# Side-chain changes in a minibinder against an Oligoflexus response regulator

A phenylalanine projects from a helix of the target, a response regulator from Oligoflexus, into a site that mixes nonpolar and charged side chains. The binder is a helical miniprotein of 71 residues. All structures and outcomes here are computed predictions, and no affinity is measured.

Target sequence: MIASLPYKVAILDDDHFHRKVLERFCERFPWVKPYSFEAPKEALEVIRFERIPIVLVDIHMPGMFGDDVLRHCMALKQGIQAYVITGAENMVIADRCFDLGARIVIRKPVTQEAIEEALMDARVHLDRCNETIKKFARRKMEA

Starting binder sequence: QRPLTEEEFEILIQAYIIAQAAKKEDRNPGYSVPAELIEETIRKAEKITDEELRREILEALYEVQRKQRAR

Computed backbone of the complex, before any changes:
């Protein structure tokens, strides 16, 4: 349920160069460990098994519609912080991604600033969860 | 696993923007990425000392050139 540093990030994107660019953007943050995937089925299996808490997903992936990928991630019920990357022409899909639980929808071309915003949003949430667990553990020891 | 230098990062971003614009070109026949911009970015990327990074960027830029020449 609660992740520890470095926070793992799953990058789901079928475009080879775009996937590499996203990895390089994430690598500028030493507290992040990126893992990238071309195929949604493989990504979902690894996200579940490794309990990856942060997901960056391109909603135009072969073999599965993008909102179905997001739906499957959220159905794992692992407290995943999901961020969607989409082309400009997909405004209707962006609204649907918010309904499915995406925290931020990022339009292509992706900027370093947009990635930083998403990662920091996830970090604030995950750090707060960890602090809450720490407070419960301290109270139990003092009792 | 190392962070990119600012110069390396700027070149990566420029190549990324070119690649994204080239995808738009495929869907809009009247739209074209300037060949001079692609060539300038290639020249900058060739000076990158990190071999893996240089290859990643150049392969993306060569792909854009190849598609343009095939049109």
């Amino acid at each position: 349920m609660i992740a520890s540093l470095p926070y793992k990030v799953a990058i789901l994107d079928d475009d080879h160069f775009h996937r590499k660019v996203l990895e390089r953007f994430c690598e500028r943050f030493p507290w992040v460990k990126p893992y990238s995937f071309e195929a949604p089925k493989e990504a979902l299996e690894v996200i579940r098994f490794e309990r990856i808490p942060i997901v960056l997903v391109d909603i135009h992936m072969p073999g599965m519609f993008g909102d179905d990928v997001l739906r499957h991630c959220m159905a794992l019920k692992q407290g995943i912080q999901a961020y969607v990357i989409t082309g400009a022409e997909n405004m209707v899909i962006a609204d649907r991604c918010f309904d499915l639980g995406a925290r931020i929808v990022i339009r292509k071309p992706v900027t370093q600033e947009a990635i930083e915003e998403a990662l920091m949003d996830a970090r604030v949430h995950l750090d707060r969860c960890n602090e809450t667990i720490k407070k419960f553990a301290r109270r139990k020891m003092e009792a | 696993q190392r962070p990119l230098t600012e110069e390396e990062f700027e070149i990566l971003i420029q190549a990324y923007i070119i690649a994204q614009a080239a995808k738009k070109e495929d869907r809009n026949p009247g739209y074209s990425v300037p060949a001079e911009l692609i060539e300038e970015t290639i020249r900058k990327a060739e000076k990158i000392t990190d071999e893996e990074l240089r290859r990643e960027i150049l392969e993306a830029l060569y792909e854009v050139q190849r598609k343009q020449r095939a049109r």

In the starting model, binder helix 1 supplies most of the interface. Its L12, A15 and A19 surround target F17, together with A60 from helix 3. Binder F9 and I13 rest on target F25, while binder Y16 lies against target H18, V21, P109 and V110, hydrogen bonding to H18 and the V110 backbone.

A script chooses the changes. Each candidate is built from, and compared with, the best design so far, called the parent sequence.

## I17L

Binder I17, in helix 1, rests against target P109. Changing it to leucine is predicted to strengthen binding, and L17 is carried forward. The same proline remains its partner, so the gain may reflect a better fit of leucine's branching or its greater preference for helices.

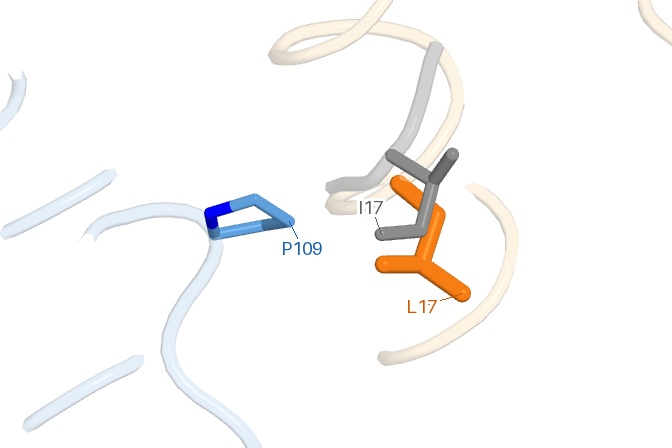
I17L beside target P109, with the old side chain gray, the new one orange and target residues blue. The close-ups each come from a single predicted structure, whose polar contacts are dashed; the description keeps to bonds found in a majority of the models.

## E56D

Binder E56, in helix 3, pairs with target R24 in the starting model, but now lies against target H16 and K20 and hydrogen bonds to H16. The aspartate candidate is a better predicted binder and becomes the parent sequence. The shorter acid keeps the hydrogen bond and loses the packing, which leaves the gain unexplained.

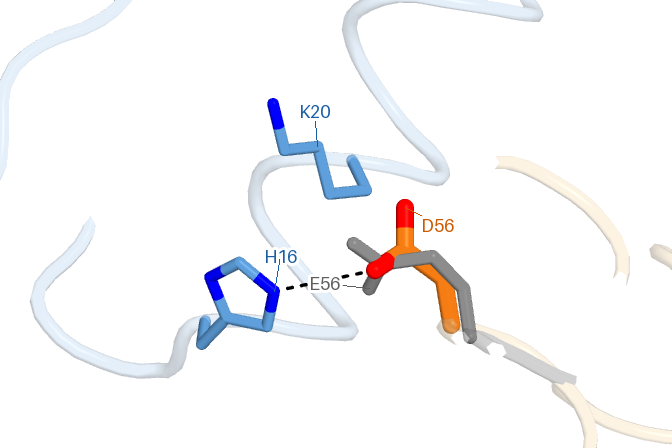
E56D with target H16 and K20.

## A60Y

Tyrosine replaces binder A60, which touches target F17 from helix 3. The candidate is expected to be a far weaker binder, and alanine stays. No reliable bound arrangement emerges, probably because a space that suits a methyl group cannot hold an aromatic ring.

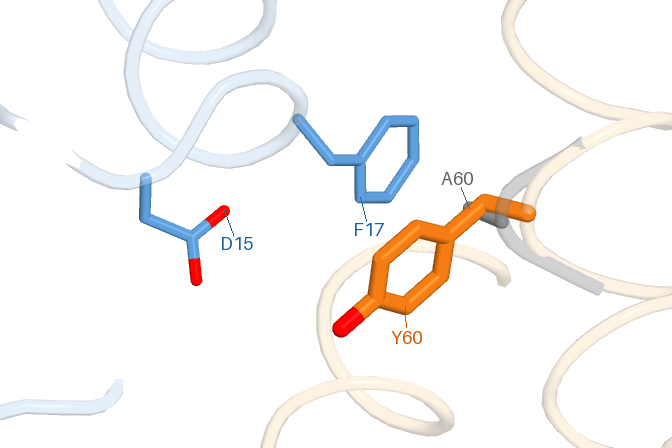
A60Y with target D15 and F17.

## Q1S

Binder Q1, in the N-terminal loop, leans on target E27. A change to serine is predicted to be harmless but brings no clear gain, so it is not kept. Serine hydrogen bonds to E27, apparently an even trade for the packing.

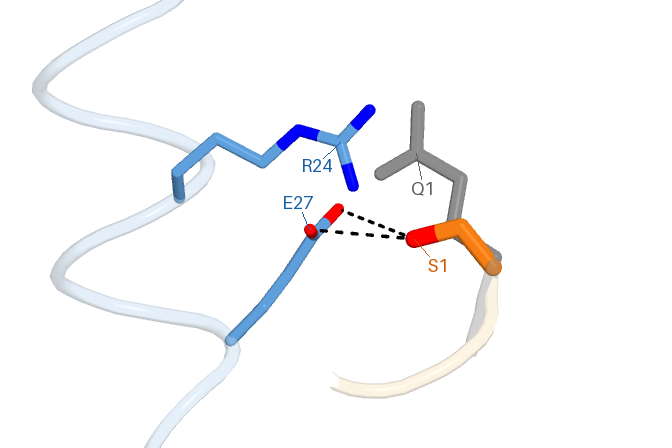
Q1S near target R24 and E27.

## E6Q

Glutamine replaces binder E6, the helix 1 residue that forms a salt bridge with target R28. Predicted binding is about the same, and the parent sequence stands. Q6 only grazes R28, suggesting that this charge pair contributes little.

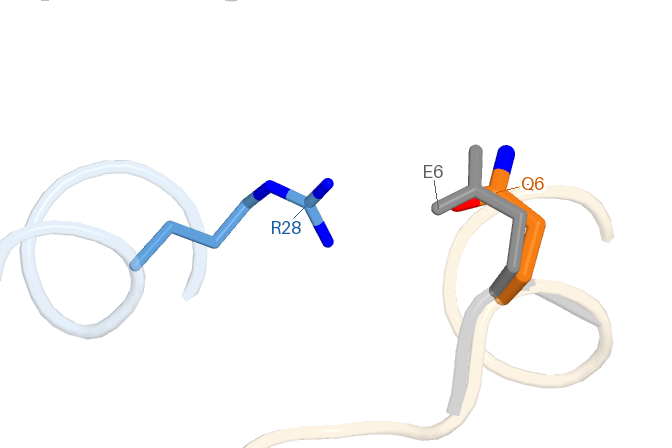
E6Q beside target R28.

## K23S

Serine replaces binder K23, which forms a salt bridge with target D15 from farther along helix 1. This is computed to be highly unfavorable, and lysine is retained. The candidate cannot be placed on the target with confidence. Serine has neither the charge nor the reach of lysine, so the likely cause is the loss of an anchoring charge pair.

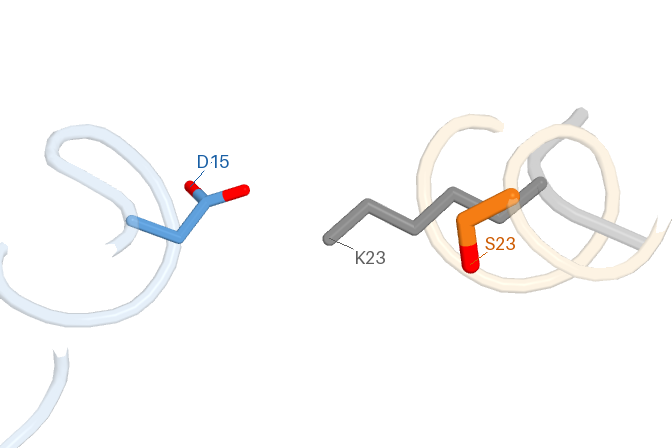
K23S beside target D15.

## L12H

Binder L12, in helix 1, nestles among target F17, V21 and R24. Histidine here is predicted to weaken binding greatly and is discarded. The modelled complex becomes uncertain, plausibly because a flat, polar ring fits poorly where leucine covers nonpolar surface.

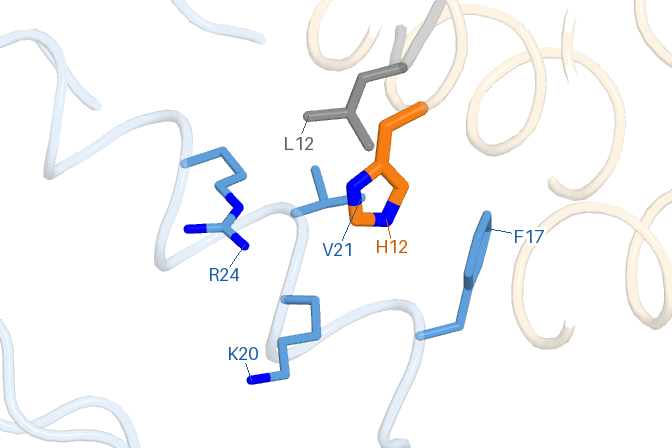
L12H among target F17, K20, V21 and R24.

## Q1P

Proline replaces the binder's terminal Q1, which contacts target E27. The change is predicted to be neutral, and Q1 remains. Proline scarcely reaches E27, which, together with the serine result, suggests that little depends on this contact.

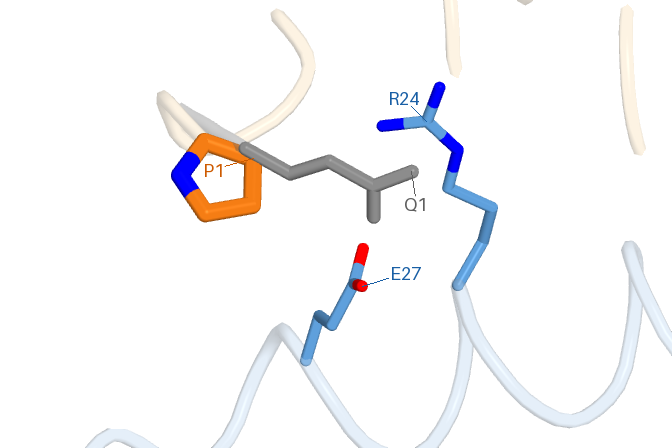
Q1P near target R24 and E27.

## L4F

Binder L4 lies against target R24 from the loop before helix 1. The phenylalanine candidate is a poorer predicted binder and is set aside. The ring still meets R24, so the contacts offer no explanation, although its larger, more rigid shape may fit less well.

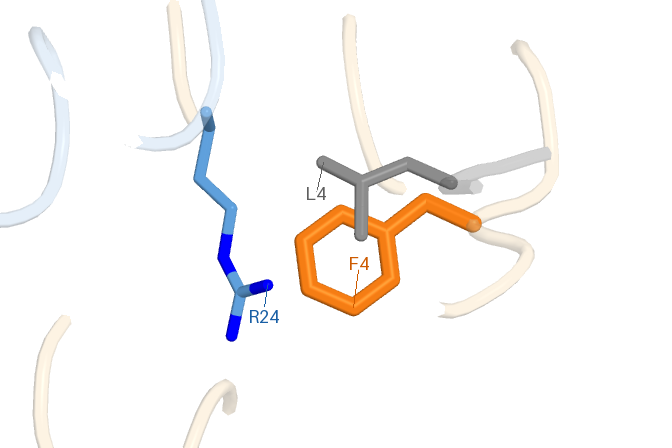
L4F beside target R24.

## E52K

Binder E52, in helix 3, forms a salt bridge with target K20 in the current model. Reversing its charge with lysine is predicted to be harmful, so glutamate stays. K52 makes no lasting contact with the target, and the lost attraction to K20 probably accounts for the decline.

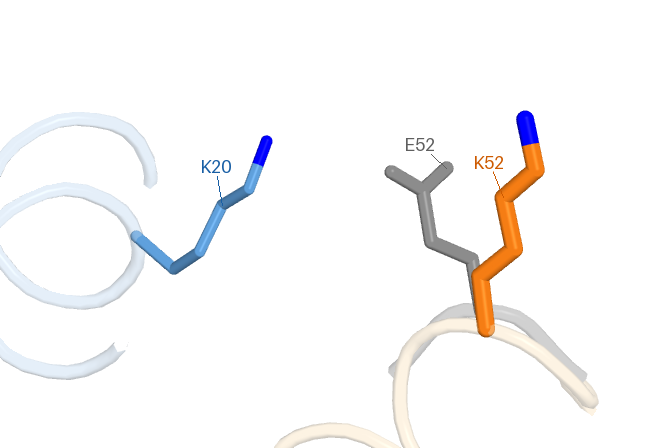
E52K beside target K20.

## A15T, R27Y and L53Y

This candidate combines A15T and R27Y in binder helix 1 with L53Y in helix 3. Beforehand, A15 sits on target F17, R27 has no stable target partner, and L53 brushes target R24. The combination is expected to give a much weaker binder and is dropped.

The changed positions keep their contact patterns, but binder A19 loses its contact with F17. The branched threonine may shift helix 1 against that ring, though its effect cannot be separated from those of the tyrosines.

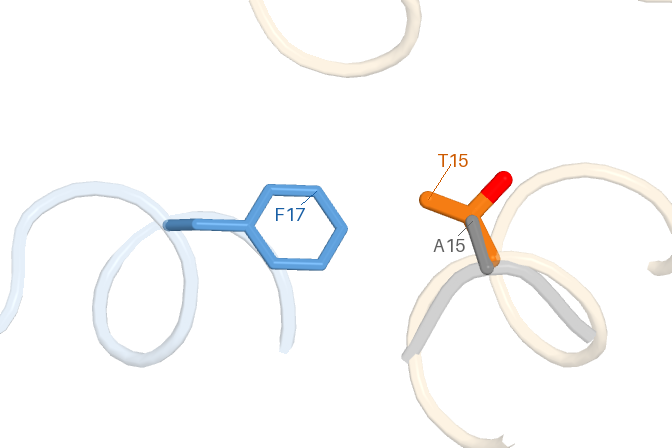
A15T beside target F17.

## I57H

Binder I57, in helix 3, makes only glancing contact with target F17. Histidine at this position is predicted to be very harmful and is not adopted. The candidate has no dependable binding mode. So light a contact hardly explains this, but isoleucine may support the binder's own helix packing near F17.

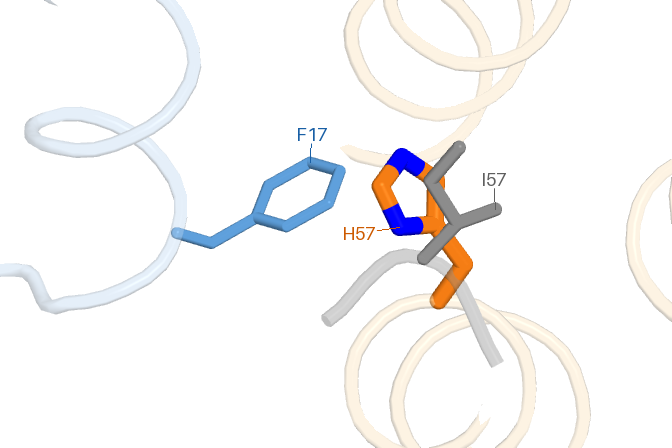
I57H beside target F17.

## Q20E, A21E and K44I

Q20E and A21E in binder helix 1 accompany K44I in helix 2. Q20 lies on target P109, while A21 and K44 have no persistent target contacts. Together the changes are predicted to be helpful, and all three enter the parent sequence.

E20 still lies on P109, E21 and I44 gain no stable partners, and binder D56 loses its hydrogen bond to target H16. These contacts do not account for the gain. A more negative binder may suit the site's basic residues, such as target K108, but no single change can be credited.

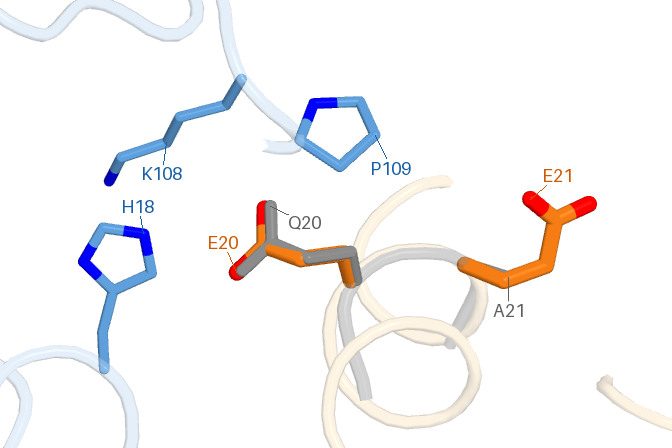
Q20E and A21E with target H18, K108 and P109.

## E6P, L53E and D56N

Here E6P in binder helix 1 joins L53E and D56N in helix 3. In the parent sequence, E6 pairs with target R28, L53 grazes target R24, and D56 lightly touches target H16, F17 and K20. The set is computed to be unfavorable and is not kept.

P6 loses the link to R28, while E53 forms a salt bridge with R24, N56 hydrogen bonds to H16, and binder F9 gains contact with R24. Proline in a helix or the loss of a nonpolar leucine may outweigh these additions, but neither is tested alone.

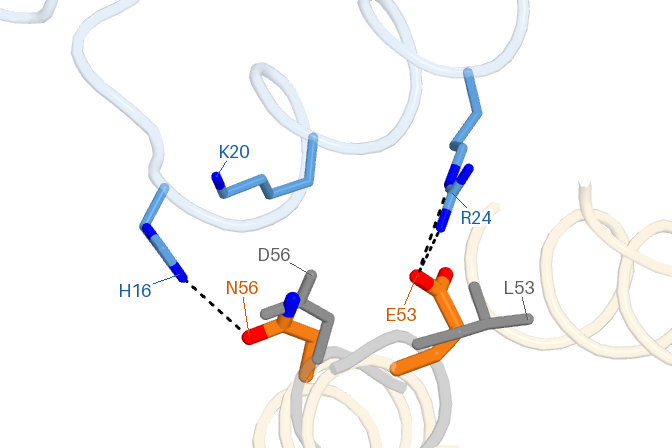
D56N and L53E with target H16, K20 and R24.

## L12G

Glycine removes the side chain of binder L12, which contacts target F17, V21 and R24. The result is a far poorer predicted binder, and leucine is retained. As with histidine, no convincing complex forms. Both results point to a need for nonpolar bulk of the right shape, and glycine may also loosen helix 1.

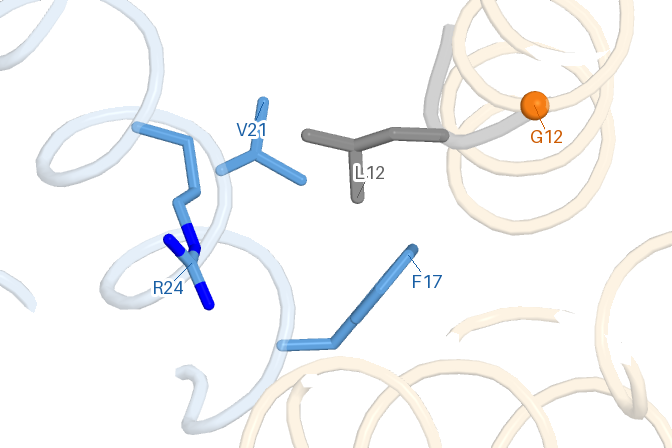
L12G laid onto the earlier design's pose, with target F17, V21 and R24.

## D56E

Binder D56, now only skimming target H16, F17 and K20, reverts to glutamate. Predicted binding is essentially unchanged, so aspartate stays. E56 settles against K20, while binder E20 comes near the like-charged target D15. These effects may offset each other, and aspartate's earlier advantage appears to depend on the surrounding sequence.

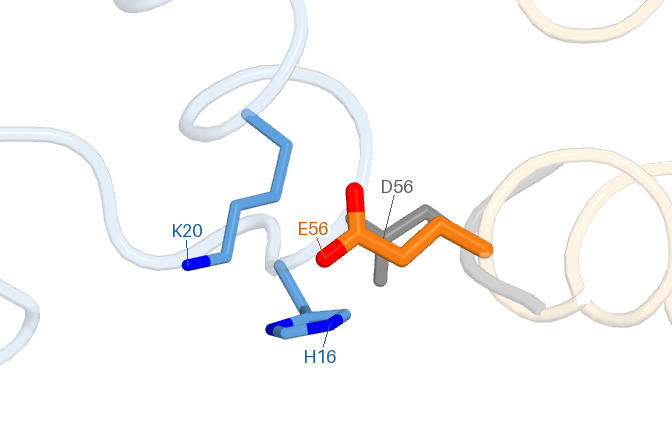
D56E with target H16 and K20.

## F9Q

Binder F9, in helix 1, lies against target F25, R28 and Q112. Glutamine is predicted to weaken binding sharply, and phenylalanine remains. Q9 still touches R28 and hydrogen bonds to Q112, but the F25 contact disappears, as does the salt bridge from binder E6 to R28. Because E6Q gives up that bridge without a clear penalty, the lost aromatic packing is the likelier cause.

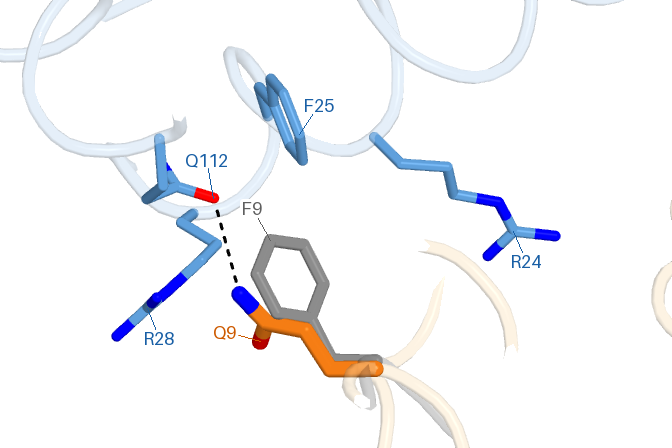
F9Q among target R24, F25, R28 and Q112.

## The final design

The best design carries I17L, Q20E, A21E, K44I and E56D. It is a far better predicted binder than the starting design, and its interface is modelled with confidence.

Final binder sequence: QRPLTEEEFEILIQAYLIAEEAKKEDRNPGYSVPAELIEETIRIAEKITDEELRRDILEALYEVQRKQRAR

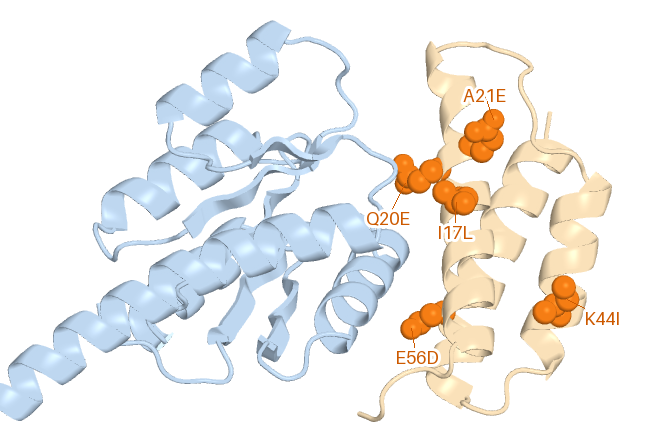
The final complex, with the target pale blue, the binder pale orange and side chains that differ from the start as orange spheres.

## What this target wants from a binder

The predictions favor a close nonpolar fit around target F17, V21 and F25. On the binder, that means leucine at 12, phenylalanine at 9, a small alanine at 60 and isoleucine at 57. Leucine is also preferred at 17, against target P109, and at 4, against target R24. Binder A15 and A19 complete the surface around F17, although the evidence for them comes only from a combined change. Binder I13 and Y16 contact the target in both the starting and final models but are never varied.

Among the charge pairs, the predictions favor binder K23 opposite target D15 most strongly, followed by binder E52 opposite target K20. Binder E20, E21 and I44 are favorable as a group. Position 1 tolerates serine or proline, position 6 tolerates glutamine, and either acid serves at 56 in the final background.

The changes to avoid are a bulky ring at binder position 60 or 4, polar replacements at 9, 12 or 57, glycine at 12, removal of the positive charge at 23, and charge reversal at 52.